Substitutions in a minibinder designed against a bacterial peptidoglycan-associated protein

Target sequence: MKTRTCILVTAFFGLVLYAGCNRQTMKPQDTTQREIVKPAERQPAEQPRQPVVETETRTEPRTTALSFENIHFDFDKYNLKPEAMEILAKHATVLKANPEVKIVIEGHCDERGTIEYNLALGEKRAGAARDYLLRMGIASQRISTISYGKERPLDTNHTAEAWAKNRRAVFVVTR

Starting binder sequence: QPGRLSKEELYRIFARMLRRPRAEDLAQGRVEEFIRELAEPAEKDPELREAAEAMKRNGIAGYQAMKDLVLRRP

Backbone model:
Amino acid sequence: MKTRTCILVTAFFGLVLYAGCNRQTMKPQDTTQREIVKPAERQPAEQPRQPVVETETRTEPRTTALSFENIHFDFDKYNLKPEAMEILAKHATVLKANPEVKIVIEGHCDERGTIEYNLALGEKRAGAARDYLLRMGIASQRISTISYGKERPLDTNHTAEAWAKNRRAVFVVTR
Amino acid sequence: QPGRLSKEELYRIFARMLRRPRAEDLAQGRVEEFIRELAEPAEKDPELREAAEAMKRNGIAGYQAMKDLVLRRP
Repeated sequence: MKTRTCILVTAFFGLVLYAGCNRQTMKPQDTTQREIVKPAERQPAEQPRQPVVETETRTEPRTTALSFENIHFDFDKYNLKPEAMEILAKHATVLKANPEVKIVIEGHCDERGTIEYNLALGEKRAGAARDYLLRMGIASQRISTISYGKERPLDTNHTAEAWAKNRRAVFVVTR
Repeated sequence: QPGRLSKEELYRIFARMLRRPRAEDLAQGRVEEFIRELAEPAEKDPELREAAEAMKRNGIAGYQAMKDLVLRRP
């Protein structure tokens, strides 16, 4: 438990947090969230494989070949940066092309802060990514979220570069 | 708070789980090890018992219930 480290870093970045005004109006469409409602129509519920011409041998080759790039976040923020939104748009395209695929979005944080704080932050990060995909038309049943907080670092070094790598959402195919 | 684990005890249990499950395992219901680890503590805490039962039915939902319990426990 590194409460001291968390305090120091938080104080130092207080200005950044302030500038990172996480108003949802910024990330999503500037208009209201129209599309979200439609996809919840359910259905898709079934894994609509929209006339997937190659449904013969099932899922294996396609599912195993799919991979989804991580997205990254600034310190103590869970808003989606423009680069993250571009990546998520690609993910939505892939998910639409592969209607039977389901994913879990893992939210991750760098080491600064308590375990409790970072569990909540990771959940918000995964949720932001999920909400974006829902707005792009992906059915809610295809997306789950979990938060690992700071407990699963990609890079265990104590440097700004490592921390930037750790502040991420990861997309895992689960079928 | 009689019959409940403290927030710190819940953290220790959940922290062990944070280090182990792959998202695929939770999604596919491969949770036996976690259920085994929860058995004894769940006897002492009805809310944890509910999360453990949820995990038997759906690994992701159970994981989420535990996370929410930890975050809410005063």

The site on the peptidoglycan-associated protein spans a helical face (Ile115, Glu116, Leu119, Ala120, Glu123), a strand surface (Val104, Glu106, Ser144 to Ser147, Val172) and loop residues (Tyr148, Glu151, Arg152, Thr174). The 74-residue binder meets it with helices 1, 2 and 5 and the loop after helix 1. All substitutions are in the binder, and residues numbered above 100 belong to the target. Every structure and outcome here is a model's prediction, untested by experiment.

R19H/E24Q/L71K is called much worse than the starting design in predicted binding. Originally, binder Arg19 forms a salt bridge with target Glu151, Glu24 lies against Val172, and Leu71 rests on Glu116 and Ala120. The variant cannot be placed reliably. Histidine is shorter than arginine and mostly uncharged, so a lost salt bridge is one plausible cause.

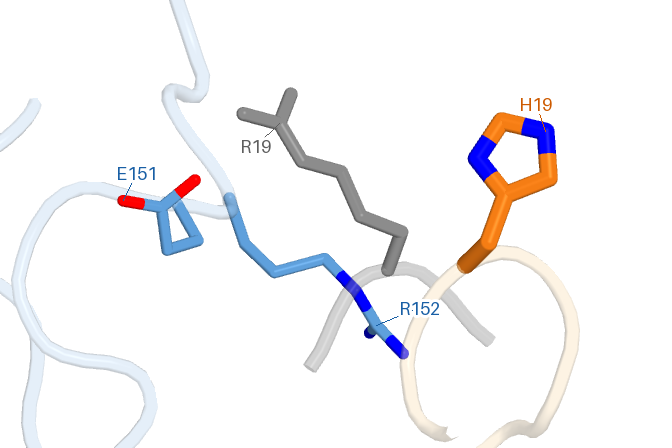
R19H near target Glu151 and Arg152, overlaid on the earlier pose, with the old side chain gray, the new one orange and target residues blue. Only one of the repeated predictions is pictured each time, with dashes for its possible hydrogen bonds; the text counts only contacts that most of the models share.

For Y11M/L18I, we would expect far weaker binding than for the starting design. Binder Tyr11 covers target Ile115, while Leu18 sits among Leu119, Tyr148 and Glu151 and hydrogen-bonds through its backbone to Arg152. No dependable complex emerges. Isoleucine branches closer to the backbone than leucine and may fit this niche poorly, although Met11 could also contribute.

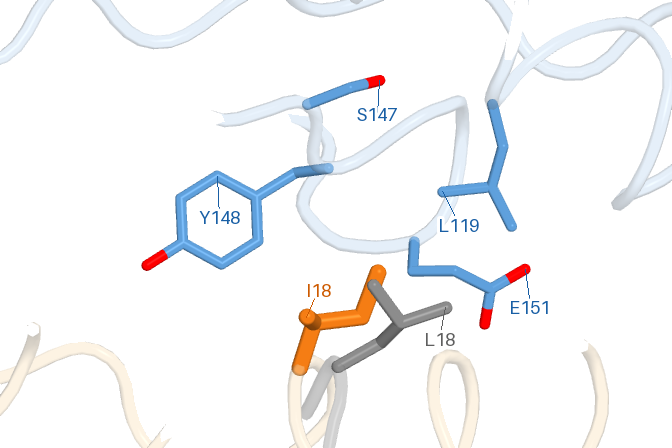
L18I with target Leu119, Ser147, Tyr148 and Glu151.

The R19W/P21Q/Y63S variant is predicted to lose much of its affinity. Tryptophan cannot replace the charge of binder Arg19, and serine is too small to cover target Ile146 as Tyr63 does. Pro21, whose backbone bonds to target Tyr148 and Arg152, gives way to a more flexible residue. With the binding mode now uncertain, the effects cannot be separated.

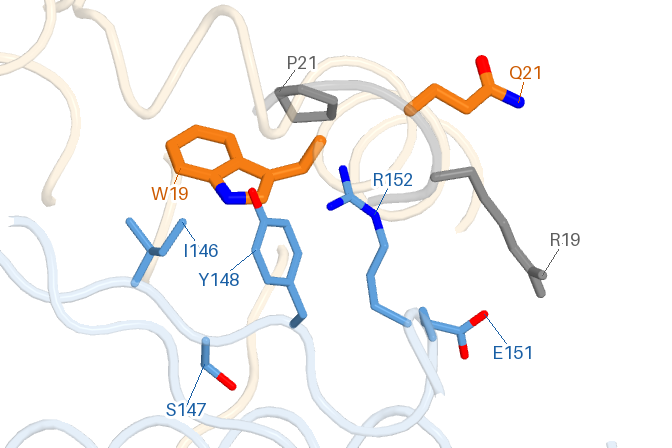
P21Q and R19W on the earlier pose, with target Ile146, Ser147, Tyr148, Glu151 and Arg152.

With R22F/L71H, the modelled complex weakens. Binder Arg22 only grazes target Tyr148 and Arg152, whereas Leu71 fits against Glu116 and Ala120. The variant has no trustworthy placement. Histidine, like the earlier lysine, may be too polar for the spot beside Ala120, but neither is tried alone.

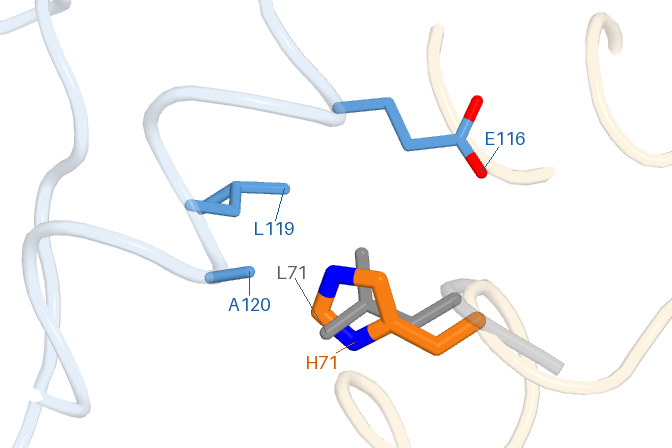
L71H on the earlier pose, with target Glu116, Leu119 and Ala120.

P21A/K67R is called much better in predicted binding and becomes the best design so far. Binder Ala21 keeps the backbone hydrogen bonds to target Tyr148 and Arg152, so these do not require proline. Lys67 merely lay against target Glu123; Arg67 adds a salt bridge, and Tyr63 also gains a hydrogen bond to that glutamate. Leu18 loses touch with target Leu119, and Ile60 with Val104 and Ile146. Arginine's broad guanidinium group pairs well with a carboxylate and may explain the gain, though Ala21 could share the credit.

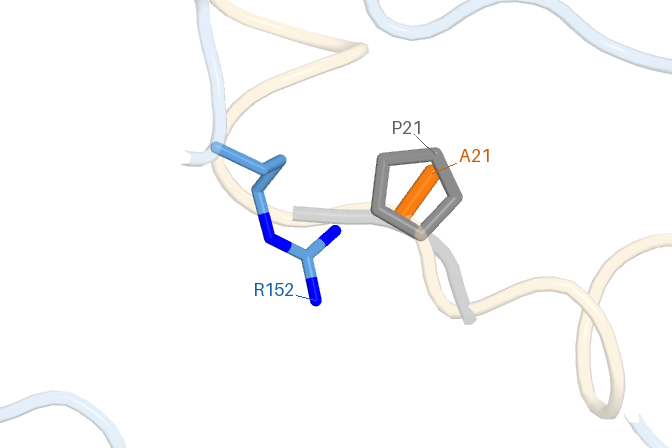
P21A beside target Arg152, with the old binder overlaid on the new pose.

For A15N/L18Q, binding is expected to be far weaker than for the best design so far. Binder Ala15 touches target Glu151, and Leu18 contacts both Glu151 and Tyr148. Both become polar amides, and the model finds no convincing arrangement. Partly buried amides need hydrogen-bond partners, which this patch may not supply.

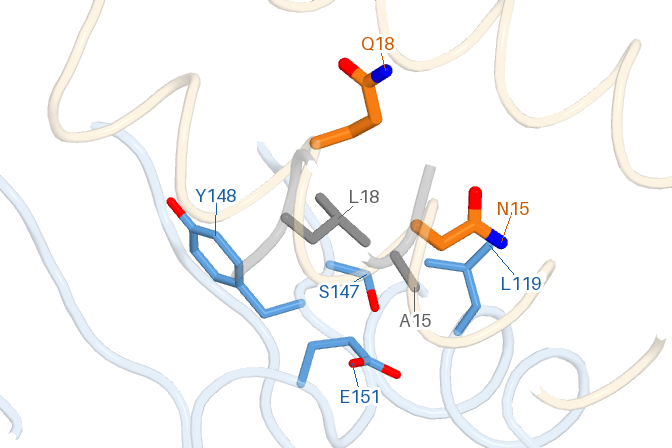
L18Q and A15N on the earlier pose, with target Leu119, Ser147, Tyr148 and Glu151.

The K7R/A21F/Q28K variant is predicted to lose affinity. The salt bridge from binder Lys7 to target Glu116 dwindles to a glancing contact with Arg7. Phe21 keeps the backbone bond to Tyr148 but not to Arg152, and Lys28 drops the bond Gln28 made to the Thr174 backbone. Elsewhere, Glu24 leaves target Val172, and although Arg19 gains a backbone bond to Arg152, binder Arg22 brings a like charge close to it. Any of these losses, or that repulsion, could matter.

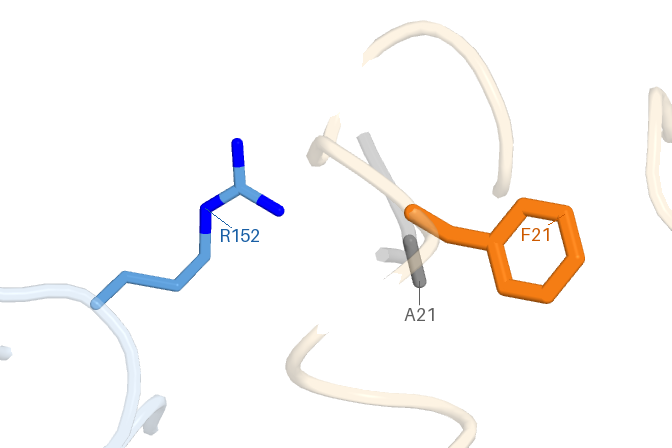
A21F beside target Arg152.

Owing to F14D/R19K, the predicted complex weakens sharply, and its geometry is left unresolved. Binder Phe14 makes a hydrophobic contact with target Leu119, for which a small, charged aspartate is poorly suited. Lys19 retains a positive charge but may not reach Glu151 as arginine does.

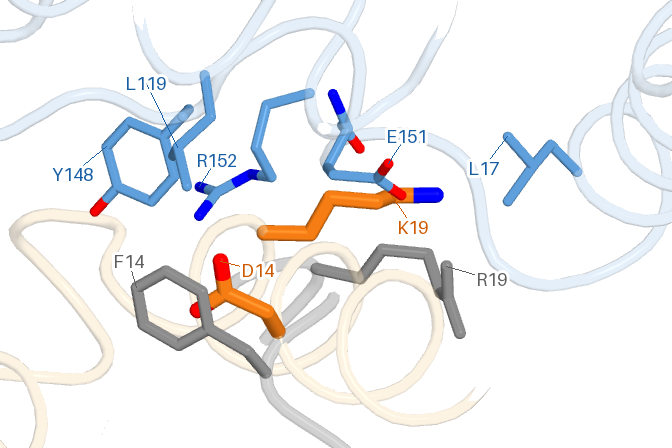
R19K and F14D on the earlier pose, with target Leu17, Leu119, Tyr148, Glu151 and Arg152.

Q1M/Y11A/A52L is called better in predicted binding and is carried forward. Binder positions 1 and 52 make no lasting contact before or after. Tyr11 touched target Ile115 and hydrogen-bonded to Glu116; Ala11 keeps only the Ile115 contact, which Ala15 now shares. Lys7 trades its salt bridge with Glu116 for simple contact, and binder Glu8 comes near that like charge. These contacts do not readily explain the gain. A smaller residue may let helix 1 settle closer, or the other substitutions may help the fold.

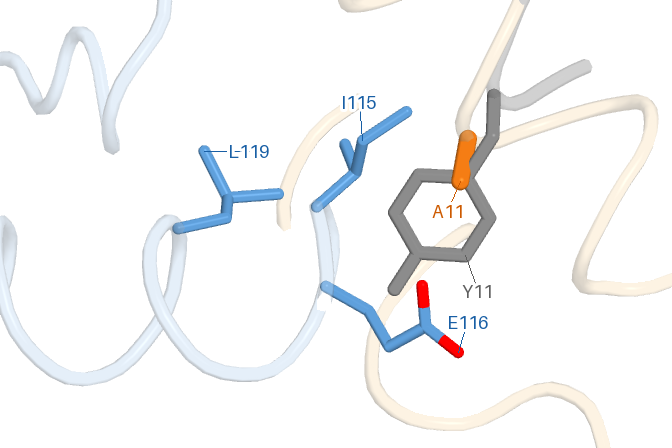
Y11A with target Ile115, Glu116 and Leu119.

For K7L/R19E, we would expect much weaker binding than for the best design so far. Leucine removes the positive charge beside target Glu116, and Glu19 puts a negative charge where Arg19 paired with Glu151. No credible complex is obtained, consistent with an acidic surface that disfavors this shift in charge.

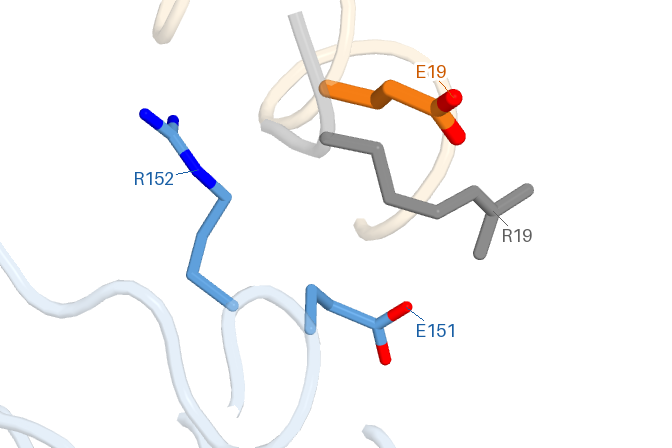
R19E on the earlier pose, with target Glu151 and Arg152.

The A27Q/Q28M variant is predicted to give up affinity. Binder Gln27 still touches target Thr174, as alanine did, but methionine cannot reproduce the side-chain hydrogen bond that glutamine can offer the Thr174 backbone, and position 28 disengages. Ala23 also loses target Glu106 and Val172, suggesting that helix 2 sits less snugly on the strands.

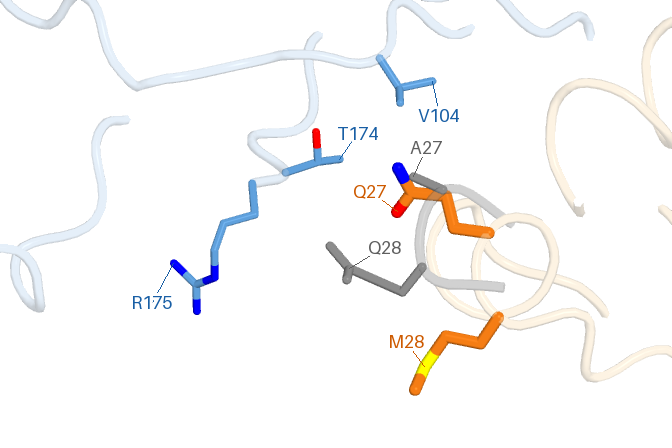
A27Q and Q28M with target Val104, Thr174 and Arg175.

With K7N/A23N/A27R, the modelled complex weakens greatly. Binder Ala23 nestled against target Val104, Glu106 and Val172; Asn23 instead hydrogen-bonds to Tyr148 and Arg152. Asn7 scarcely reaches Glu116, while Arg27 stays on Thr174. Leu26 gains target Ile146 and Tyr148, but Ala21 loses its bond to Tyr148 and Arg67 leaves Leu119. The new polar bonds apparently fail to repay the lost close fit.

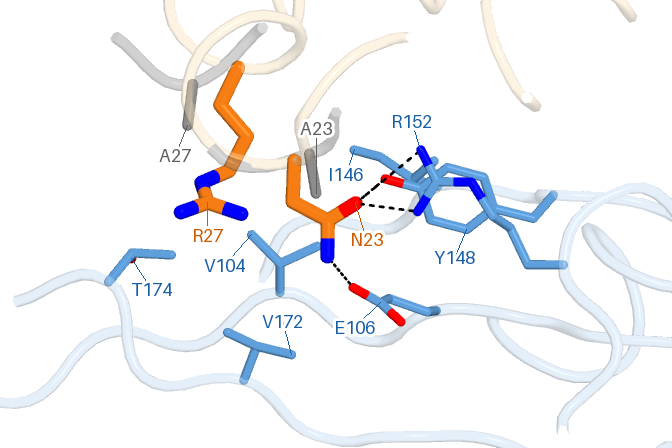
A23N and A27R with target Val104, Glu106, Ile146, Tyr148, Arg152, Val172 and Thr174, the old binder overlaid on the new pose.

A21F/V70I is called much worse in predicted binding. Binder Phe21 keeps both backbone bonds, but Ile70 only brushes target Leu119, where Val70 made firm contact, and Leu71 loses Leu119 too. Helix 5 may be eased away from the target, though these modest changes do not fully explain so large a drop.

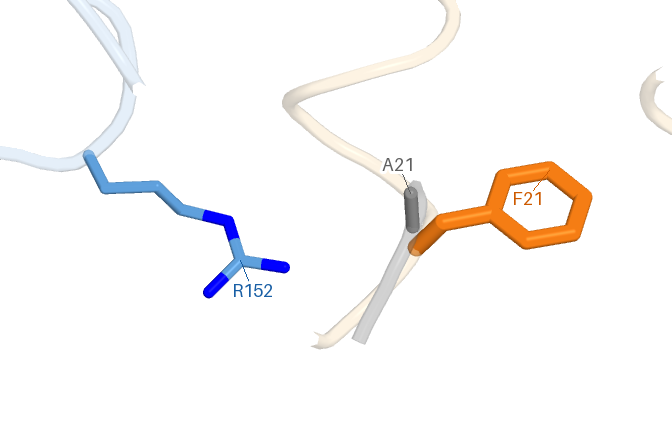
A21F beside target Arg152, with the old binder overlaid on the new pose.

For A15F/I60W, binding is expected to be far weaker than for the best design so far. Binder Phe15 adds target Leu119 to the Ile115 and Glu151 contacts of alanine. Trp60 covers Val104, Ser144 and Ile146 and hydrogen-bonds to Ser144, where isoleucine made only slight contact. Leu18 trades Glu151 for Ile146, Arg19 gains a backbone bond to Arg152, and Lys7 leaves Glu116. The bulky rings may displace helix 1, so that more contact need not mean a better fit.

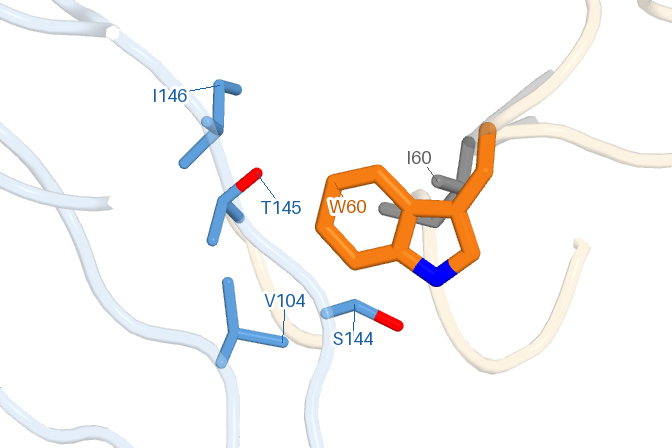
I60W with target Val104, Ser144, Thr145 and Ile146.

The R12K/R22L/A23I variant is predicted to lose considerable affinity and has no well-defined docking position. Binder Arg12 and Arg22 had little or no target contact, which casts suspicion on Ile23. Like asparagine, it may be too large for the space alanine fills against target Val104, Glu106 and Val172.

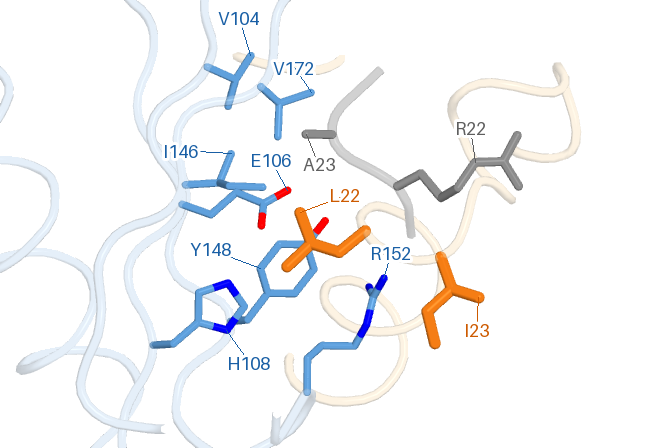
A23I and R22L on the earlier pose, with target Val104, Glu106, His108, Ile146, Tyr148, Arg152 and Val172.

Owing to K7R/A21F/V70I, the computed complex weakens markedly. Binder Arg7 still meets target Glu116, Phe21 retains its backbone bonds and Ile70 touches Leu119. The binder shifts, and Arg19 gains a backbone bond to Arg152, but the contacts leave the drop unexplained. Adding K7R thus does not rescue A21F/V70I.

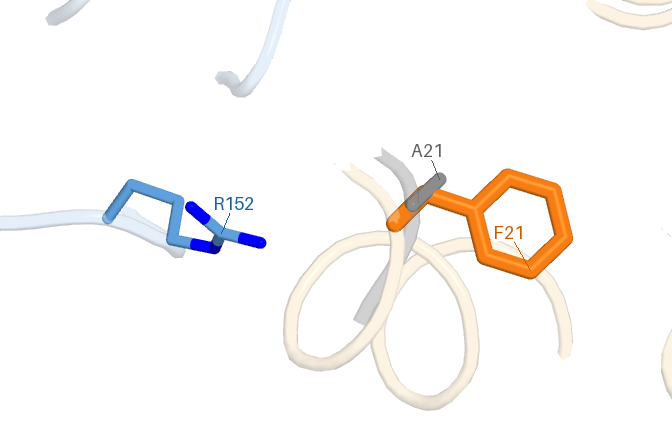
A21F shown with target Arg152.

F34D/A54K is called better in predicted binding and is retained. Neither binder position, in helices 3 and 4, holds a contact with the target before or after. Elsewhere, Leu26 and Ile60 settle onto target Ile146 and Gln64 bonds to the Thr145 backbone, while Tyr63 releases Ile146 and Ser147 and Leu71 leaves Leu119. The effect is presumably indirect, perhaps through the arrangement of the binder's helices.

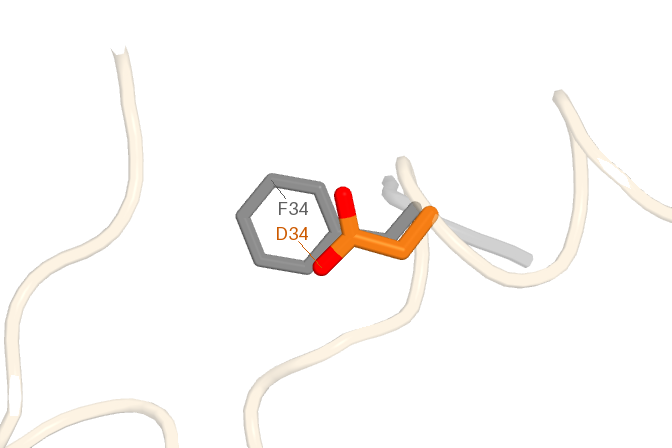
F34D, with no target residue close enough to be drawn.

The best design overall combines P21A/K67R, Q1M/Y11A/A52L and F34D/A54K. It has a confidently modelled interface and is predicted to bind far better than the starting design.

Final binder sequence: MPGRLSKEELARIFARMLRRARAEDLAQGRVEEDIRELAEPAEKDPELREALEKMKRNGIAGYQAMRDLVLRRP

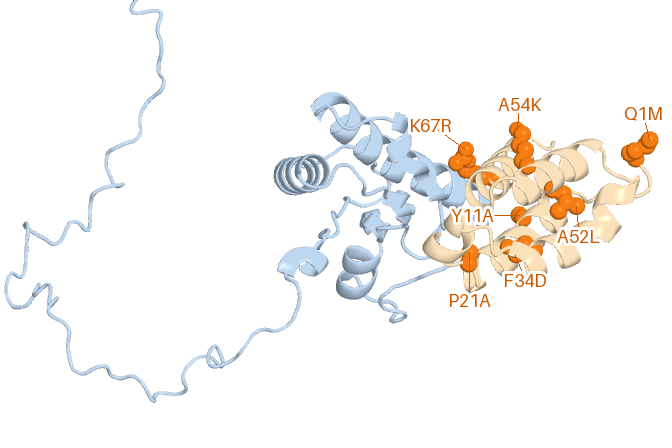
The final complex, with the target pale blue, the binder pale orange and side chains that differ from the start as orange spheres.

Because every variant combines substitutions, preferences at single positions remain inferences. The predictions favor arginines at binder positions 19 and 67, paired with target Glu151 and Glu123, and lysine at 7 beside Glu116. They favor nonpolar Phe14 and Val70 against Leu119, Leu18 against Tyr148, Leu71 against Ala120, and Leu26 and Ile60 against Ile146, with Gln64 bonding to the Thr145 backbone. Alanine suits positions 11, 15, 21, 23 and 27, where the binder approaches closely and, at 21 and 23, bonds through its backbone to the target's Tyr148–Arg152 loop. The predictions argue against bulky residues at 15, 21, 23 and 60, polar residues at 14, 18 and 71, and replacing Arg19 or Gln28.